Scientist: The target is a transposase from Clostridia, possibly a single domain of it.

Target sequence: MRIWGKVIKNNKIIKDEVVISDGEGSYQDNLKLCIKELCYKLDISKPYWLPPNVKEYNRRRKTTFNENHFIDEIDFDKFIIEEISSEEN

Starting binder: DDEEEDEEYTSEEIWLIYLIVRSLMAEVLSEKEVEERKREFEEAYRKSPRAALKVLLKFLRELKKRDKDEKLWDDHWDRMFDAMMKLDQ

Folding the sequences together gives this model.
């Protein structure tokens, strides 16, 4: 599993990371680990997942978070995650 | 505005989010404080699912100002993520 995380401010990517997790757990277990690592590396809080994010991610392997998904105030506009290179793993 | 999304949240989804937030409130607040917030949540939900979610986010932000214990919030995020991903089936 390979997840790309992008932090967007003023329609620009101000920082991004790609993380990998291929542990023994379920897809969701590996996704959780990827999100934790992305947020650690990008130095942002972990976003709160809402049902629209889950639905969008399950359909497109991509979802967007904004200020409404963060408990702490953020100094960026969006955080976007996307699974890349989803070939048969 | 995307007013056509009135059905983006099922009653089941909203109550699940509430229960996750209540679990955290019970660790930080008194029983009276939790009950007061339950009533505020229920009143907001009578207006709309989105109003209810805004109230829940408000509760989380207030809680974080009162208690910044890292383990408490990490455990909460894990619980939220696990519960949300199960909604997908």
């Amino acid at each position: 599993m390979r997840i790309w995380g992008k932090v967007i401010k003023n329609n620009k990517i101000i920082k991004d990371e790609v993380v990998i997790s291929d542990g023994e757990g379920s897809y969701q277990d590996n996704l959780k680990l990827c999100i934790k690592e992305l947020c650690y590396k990008l130095d942002i809080s972990k976003p709160y997942w809402l049902p629209p994010n889950v639905k969008e991610y399950n359909r497109r392997r991509k979802t967007t978070f904004n200020e409404n998904h963060f408990i702490d105030e953020i100094d960026f506009d969006k955080f976007i995650i996307e699974e890349i290179s989803s070939e048969e793993n | 505005d995307d007013e056509e999304e009135d059905e983006e949240y099922t009653s089941e989804e909203i109550w699940l989010i509430y229960l996750i937030v209540r679990s955290l409130m019970a660790e930080v607040l008194s029983e009276k404080e939790v009950e007061e917030r339950k009533r505020e949540f229920e009143e907001a939900y009578r207006k709309s699912p989105r109003a209810a979610l805004k109230v829940l986010l408000k509760f989380l932000r207030e809680l974080k100002k009162r208690d910044k214990d890292e383990k408490l919030w990490d455990d909460h995020w894990d619980r939220m993520f696990d519960a949300m991903m199960k909604l997908d089936q």

Colleague: All structures and binding effects here are computed, not measured, and may be mistaken.

Scientist: The binder's Asp88, in a loop after helix 4, hydrogen-bonds to the target's Asn58. Characterise the predicted outcome of D88Y.

Colleague: Greatly impaired binding. Tyr88 lies against the target's Pro51, Val54 and Lys55, and bonds to Asn58 through its backbone. The added surface apparently cannot make up for aspartate's small, charged group.

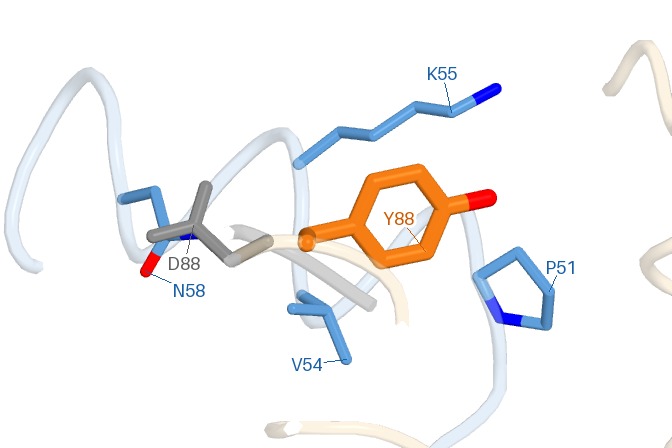
D88Y beside the target's Pro51, Val54, Lys55 and Asn58, with the old side chain gray, the new one orange and target residues blue. Only one of the repeated predictions is pictured each time, with dashes for its possible hydrogen bonds; the text goes by what most predictions agree on, which may be fewer bonds.

Scientist: Asp78, on binder helix 4, forms a salt bridge with the target's Lys36. Rate D78W as positive, negative or null for predicted affinity.

Colleague: Negative, most likely. Trp78 rests on the target's Lys32, but the bridge is gone. This lysine-rich helix probably suits an acid better than a neutral ring.

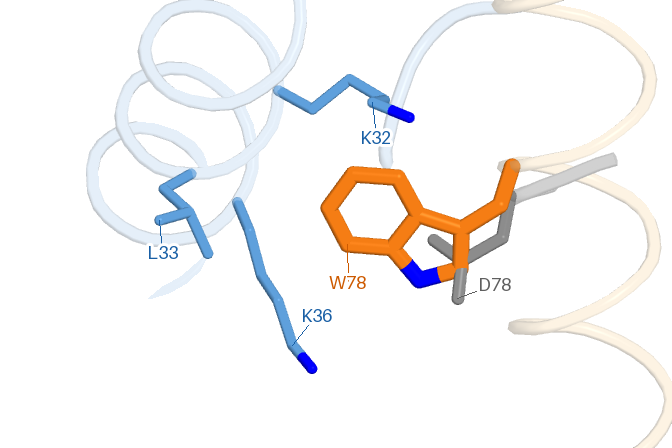
D78W with the target's Lys32, Leu33 and Lys36.

Scientist: Met84, on the same binder helix, touches the target's Trp49, Leu50 and Pro51. True or false: M84L is predicted to bind less tightly than the baseline.

Colleague: True. Leu84 keeps Leu50 and Pro51 but misses Trp49. Both residues are hydrophobic, so methionine's longer, flexible reach may be what matters.

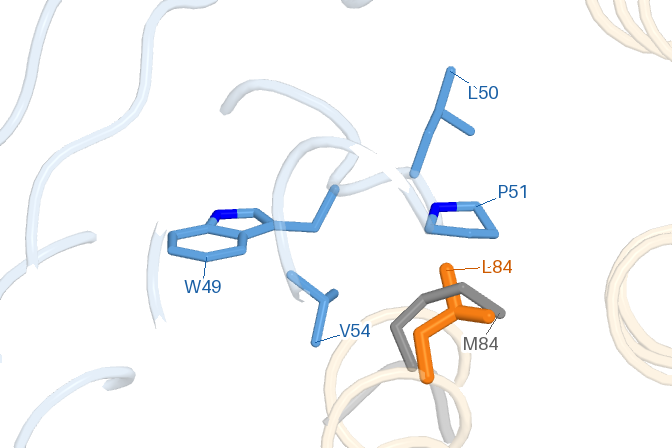
M84L with the target's Trp49, Leu50, Pro51 and Val54.

Scientist: His76, also on binder helix 4, sits against the target's Tyr48. How would H76R change the modelled engagement?

Colleague: It weakens it. Arg76 finds no lasting contact with the target. A flexible, charged chain seems a poor substitute for a ring beside that tyrosine.

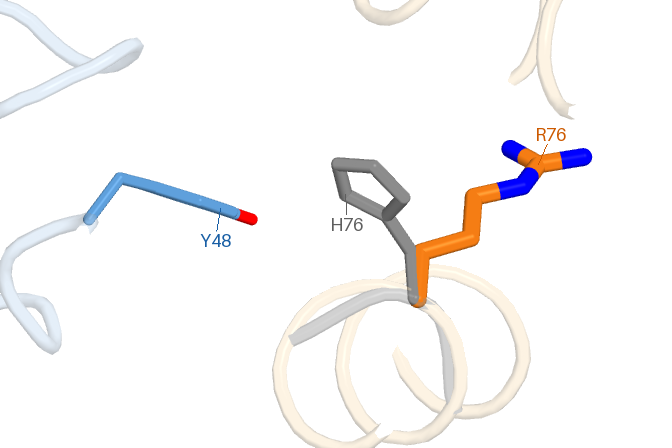
H76R with the target's Tyr48.

Scientist: Arg61, on binder helix 3, hydrogen-bonds to the backbone of the target's Glu67, Phe70 and Ile71, and also leans on Ile71. Does R61F give the target a stronger predicted partner?

Colleague: No, a much weaker one. Phe61 still touches Ile71, but its ring cannot donate hydrogen bonds to backbone carbonyls, which likely explains the drop.

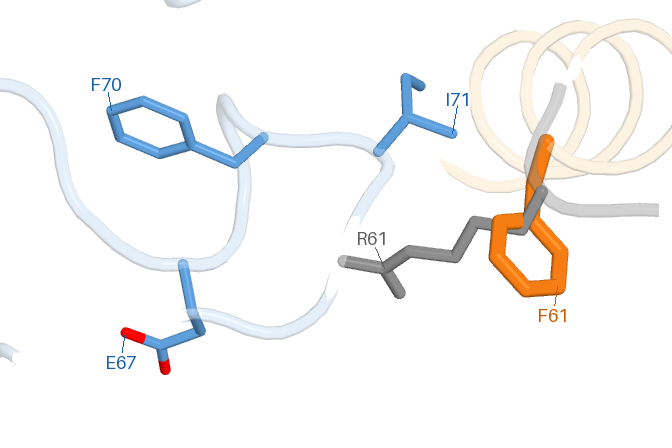
R61F with the target's Glu67, Phe70 and Ile71.

Scientist: Back to the binder's Asp88 and its bond to the target's Asn58. Characterise the computed outcome of D88T.

Colleague: Severely impaired binding. Thr88 touches the target's Pro51 and Val54 but loses the bond. Since a small residue suffers too, tyrosine's bulk is unlikely to be the whole problem; the carboxylate itself seems valuable.

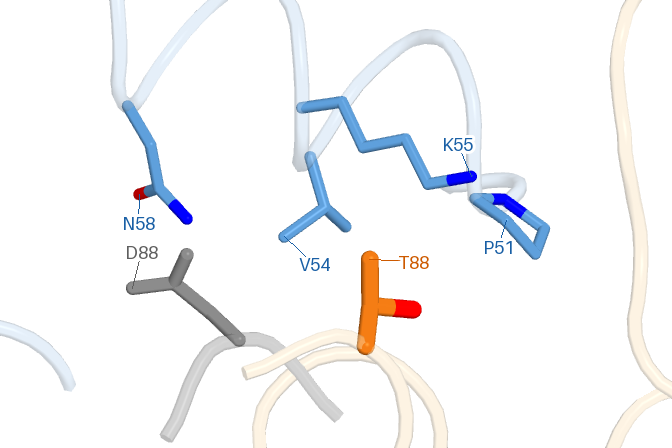
D88T with the target's Pro51, Val54, Lys55 and Asn58.

Scientist: Trp77, on binder helix 4, contacts the target's Lys32, Ile35, Lys36 and Lys46, and hydrogen-bonds to the backbone of Pro47. How do you rate W77A for predicted affinity?

Colleague: Negative, most likely. Ala77 touches only the target's Tyr48, and the binder's Asp78 switches its salt bridge from Lys36 to Lys46. A methyl group presumably cannot replace the indole's broad surface and hydrogen-bonding NH.

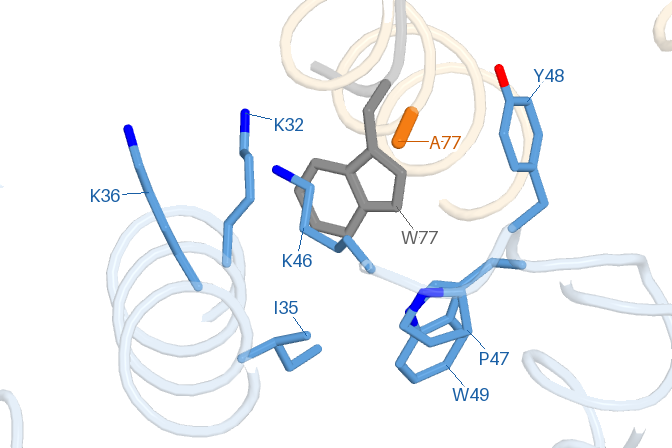
W77A with the target's Lys32, Ile35, Lys36 and Lys46 through Trp49.

Scientist: The next candidate is R61W, replacing the binder arginine that bonds to the target's backbone at Glu67, Phe70 and Ile71. True or false: it binds less tightly in the model.

Colleague: True, far less tightly. Trp61 retains only the packing on Ile71. Tryptophan has a donor, but its rigid ring evidently cannot reproduce arginine's spread of hydrogen bonds.

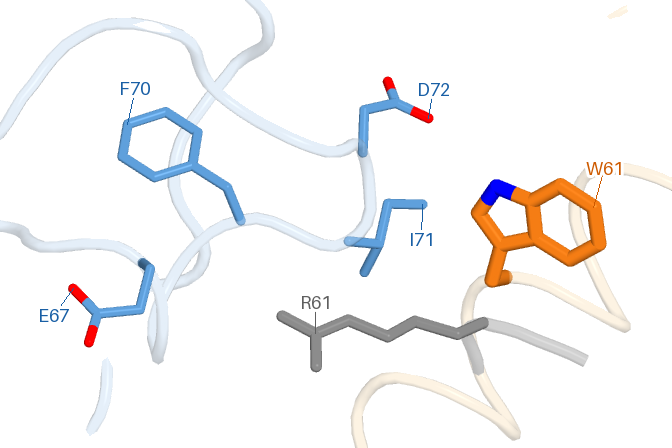
R61W with the target's Glu67, Phe70, Ile71 and Asp72.

Scientist: Trp73, on binder helix 4, rests on the target's Ile71. What would W73Y do to predicted engagement?

Colleague: It weakens it sharply. Tyr73 keeps Ile71, adds the target's Tyr48 and bonds to the backbone of Lys46. However, the binder's Arg61 loses its bonds to Glu67 and Phe70, so tryptophan may help hold that arginine in place.

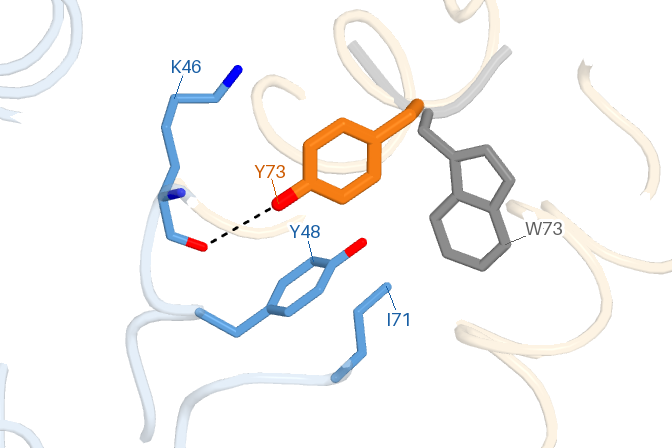
W73Y with the target's Lys46, Tyr48 and Ile71.

Scientist: R61N puts a polar amide where the binder's arginine bonds to the target's Glu67, Phe70 and Ile71. Is that expected to make a stronger partner?

Colleague: No, a far weaker one. Asn61 touches Ile71 without making any of those bonds. Polarity alone seems insufficient: all the replacements tried here lack arginine's long, positively charged donor arm.

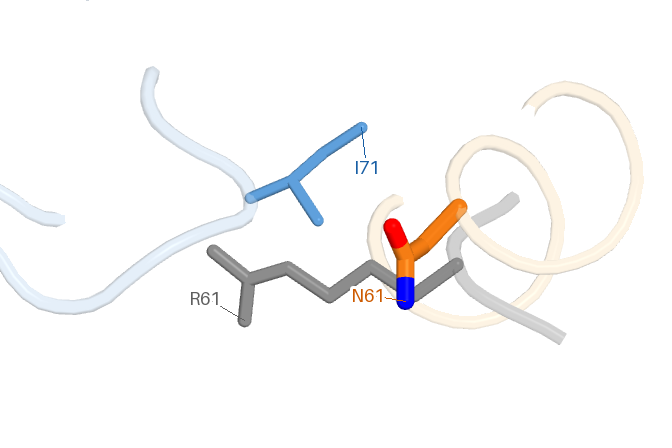
R61N with the target's Ile71, the old binder overlaid on the new pose.

Scientist: Met80, on binder helix 4, lies against the target's Tyr48 and Trp49. Characterise the modelled outcome of M80W.

Colleague: Greatly impaired binding. Trp80 keeps Tyr48 and bonds to the backbone of Trp49, but the binder's Arg61 loses its bond to the target's Ile71. The large ring may crowd its neighbours out of position.

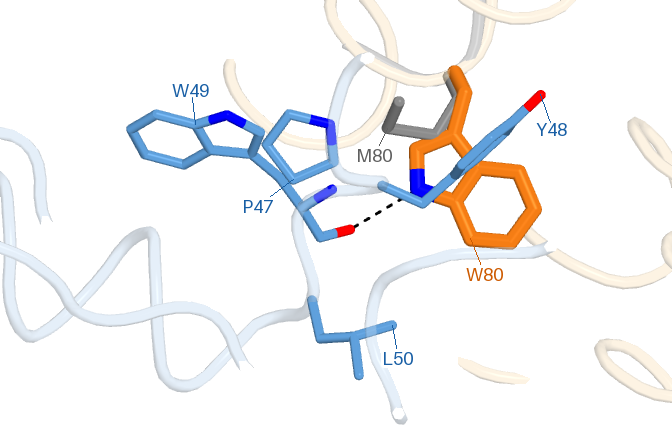
M80W with the target's Pro47, Tyr48, Trp49 and Leu50.

Scientist: Return to the binder's His76, against the target's Tyr48. Is H76F positive, negative or null for predicted affinity?

Colleague: Positive, most likely, and H76F enters the baseline. Phe76 keeps the contact, and a less polar ring probably pairs better with tyrosine. The binder's Trp77 gains Tyr48, while its Leu60 loses Tyr48 and its Met80 loses Trp49. Those shifts also occur with H76R, so they do not explain the gain.

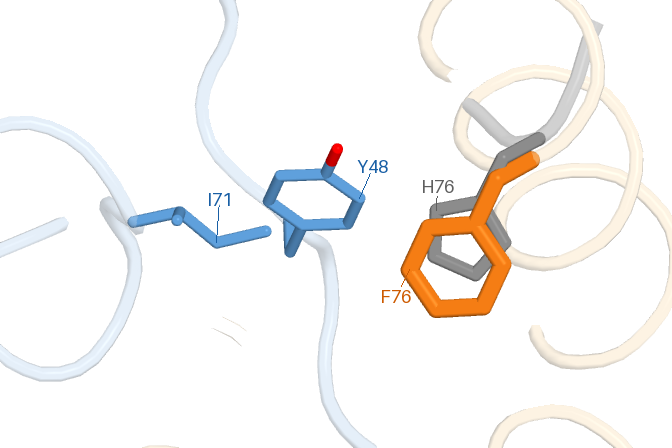
H76F with the target's Tyr48 and Ile71.

Scientist: Ile17, on binder helix 1, touches the target's Pro51. True or false: I17Y is predicted to bind less tightly than the new baseline.

Colleague: True, by a wide margin. Tyr17 adds the target's Leu50, but the binder's Met84 loses Leu50, Met85 loses Val54 and Leu87 loses Pro51. The ring seems to displace helix 4 from this patch.

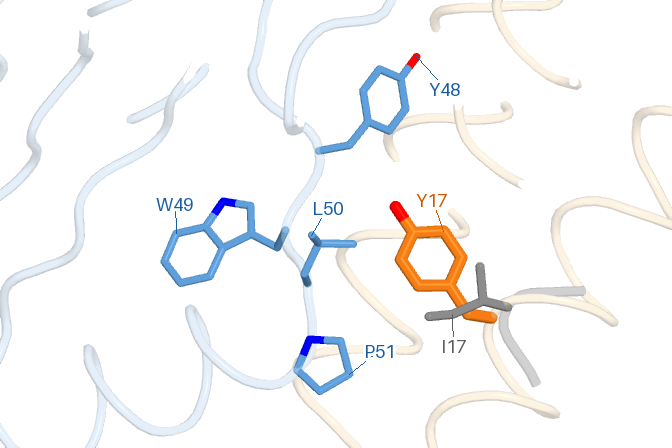
I17Y with the target's Tyr48, Trp49, Leu50 and Pro51.

Scientist: The binder's Met80 now touches only the target's Tyr48. How would M80T change the computed engagement?

Colleague: It leaves it about the same, and the baseline keeps methionine. Thr80 still meets Tyr48, with no other contacts changing. This position appears to tolerate a smaller residue, whereas tryptophan fares badly on the starting design.

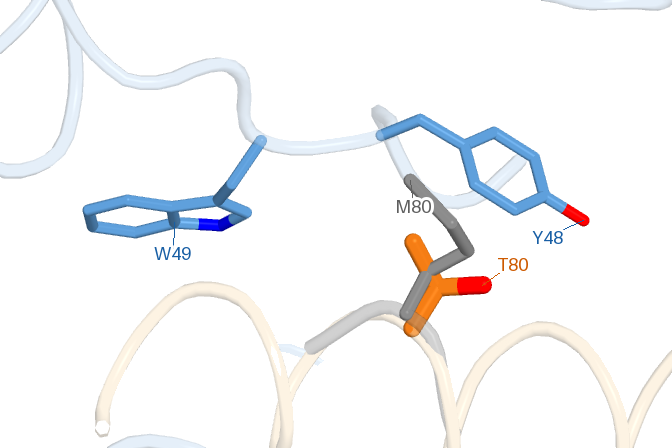
M80T with the target's Tyr48 and Trp49.

Scientist: The binder's Phe76 sits on the target's Tyr48. Would F76I give a stronger predicted partner?

Colleague: No, a much weaker one. Ile76 hardly reaches Tyr48, and the binder's Arg61 loses its bonds to the target's Glu67 and Phe70. Together with the arginine result, this suggests the position needs a flat ring, beyond simple hydrophobicity.

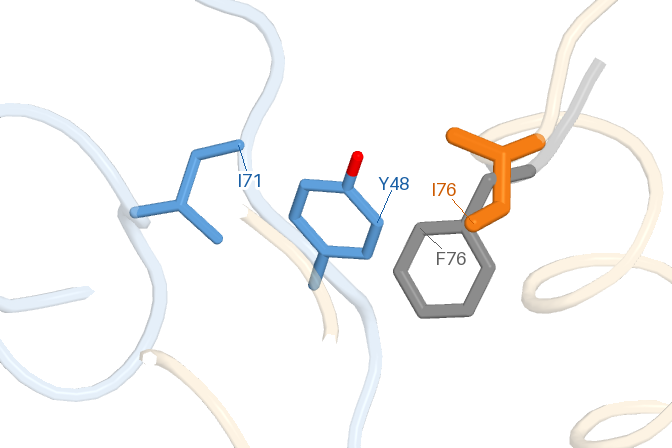
F76I with the target's Tyr48 and Ile71.

Scientist: Leu60, on binder helix 3, contacts the target's Ile71. Characterise the expected outcome of L60V.

Colleague: Impaired binding. Val60 still touches Ile71, but the binder's Leu57 slips off it, and its Lys64 stops packing against the target's Asp72. Valine is shorter and less comfortable in a helix, which may loosen this stretch.

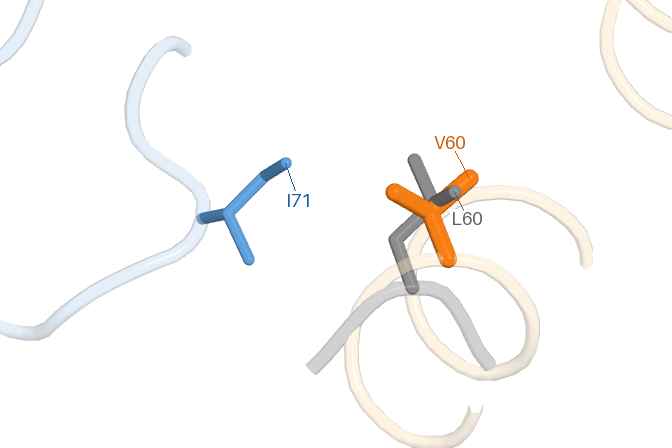
L60V with the target's Ile71.

Scientist: Leu87, at the end of binder helix 4, touches the target's Pro51. Rate L87I for predicted affinity.

Colleague: Positive, most likely, so L87I joins H76F in the baseline. Ile87 reaches both Pro51 and Val54, and the binder's Asp88 now touches the target's Lys55, though its Met85 lets go of Val54. Isoleucine's branching probably fits this hydrophobic patch better at the same size.

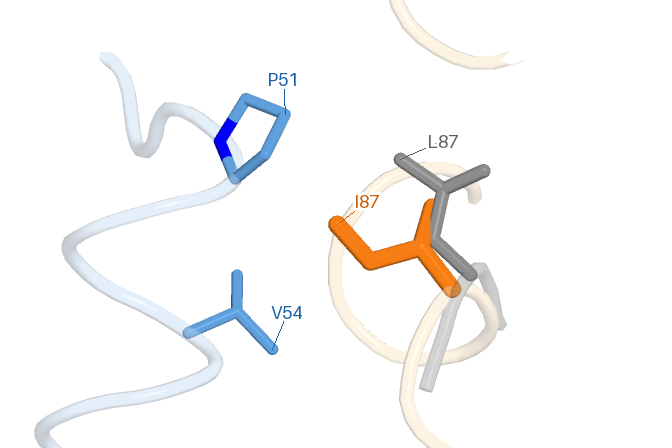
L87I with the target's Pro51 and Val54.

Scientist: The binder's Asp88 now lies against the target's Lys55 and bonds to Asn58. True or false: on this baseline, D88Y is predicted to bind less tightly.

Colleague: True, and aspartate stays. Tyr88 again covers Pro51, Val54 and Lys55, with a backbone bond to Asn58, while the binder's Ile87 loses both Pro51 and Val54. The ring seems to take over its neighbour's site while also sacrificing the carboxylate.

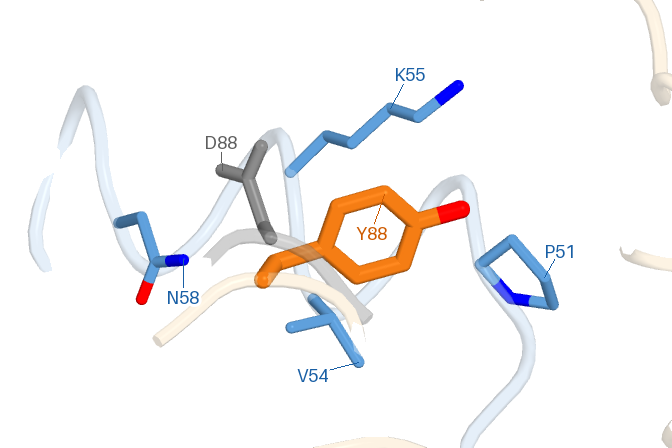
D88Y with the target's Pro51, Val54, Lys55 and Asn58.

Scientist: Which design is best overall?

Colleague: The one carrying H76F and L87I. It is predicted to bind far better than the start, and its interface is modelled with confidence.

Final binder: DDEEEDEEYTSEEIWLIYLIVRSLMAEVLSEKEVEERKREFEEAYRKSPRAALKVLLKFLRELKKRDKDEKLWDDFWDRMFDAMMKIDQ

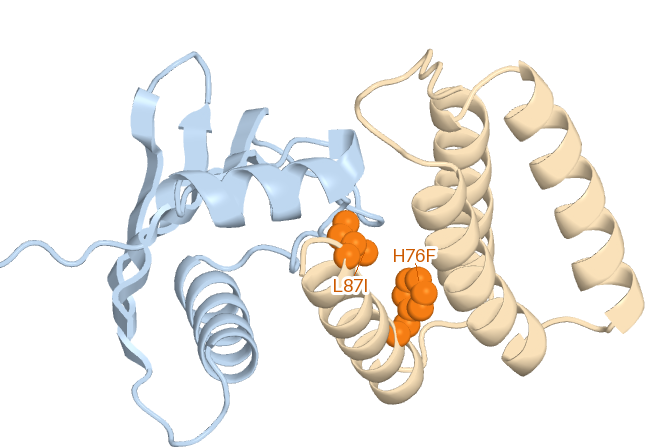
The final complex, with the target pale blue, the binder pale orange and the side chains changed by H76F and L87I as orange spheres.

Scientist: What does this target want from a binder?

Colleague: The predictions favor close hydrophobic packing along the target's loop from Tyr48 to Pro51, flanked by well-placed polar groups. On the binder, that means a nonpolar ring at 76 against Tyr48, tryptophan at 77 between that loop and the lysine-rich helix, a long, flexible Met84 reaching Trp49, and compact isoleucines at 17 and 87 around Pro51. Phe81 and Met85 also touch Trp49, but no candidate tests them.

Around the target's Ile71, the models favor the binder's Leu60, Trp73 and especially Arg61, with its bonds to the backbone. They also prefer aspartate at 78, facing the target's lysines, and at 88, facing Asn58.

They argue against giving up those charged side chains, shrinking positions 60, 73 or 77, and putting large rings at 17, 80 or 88. Position 80 can be smaller, and a new contact offers little predicted benefit when neighbouring residues lose theirs.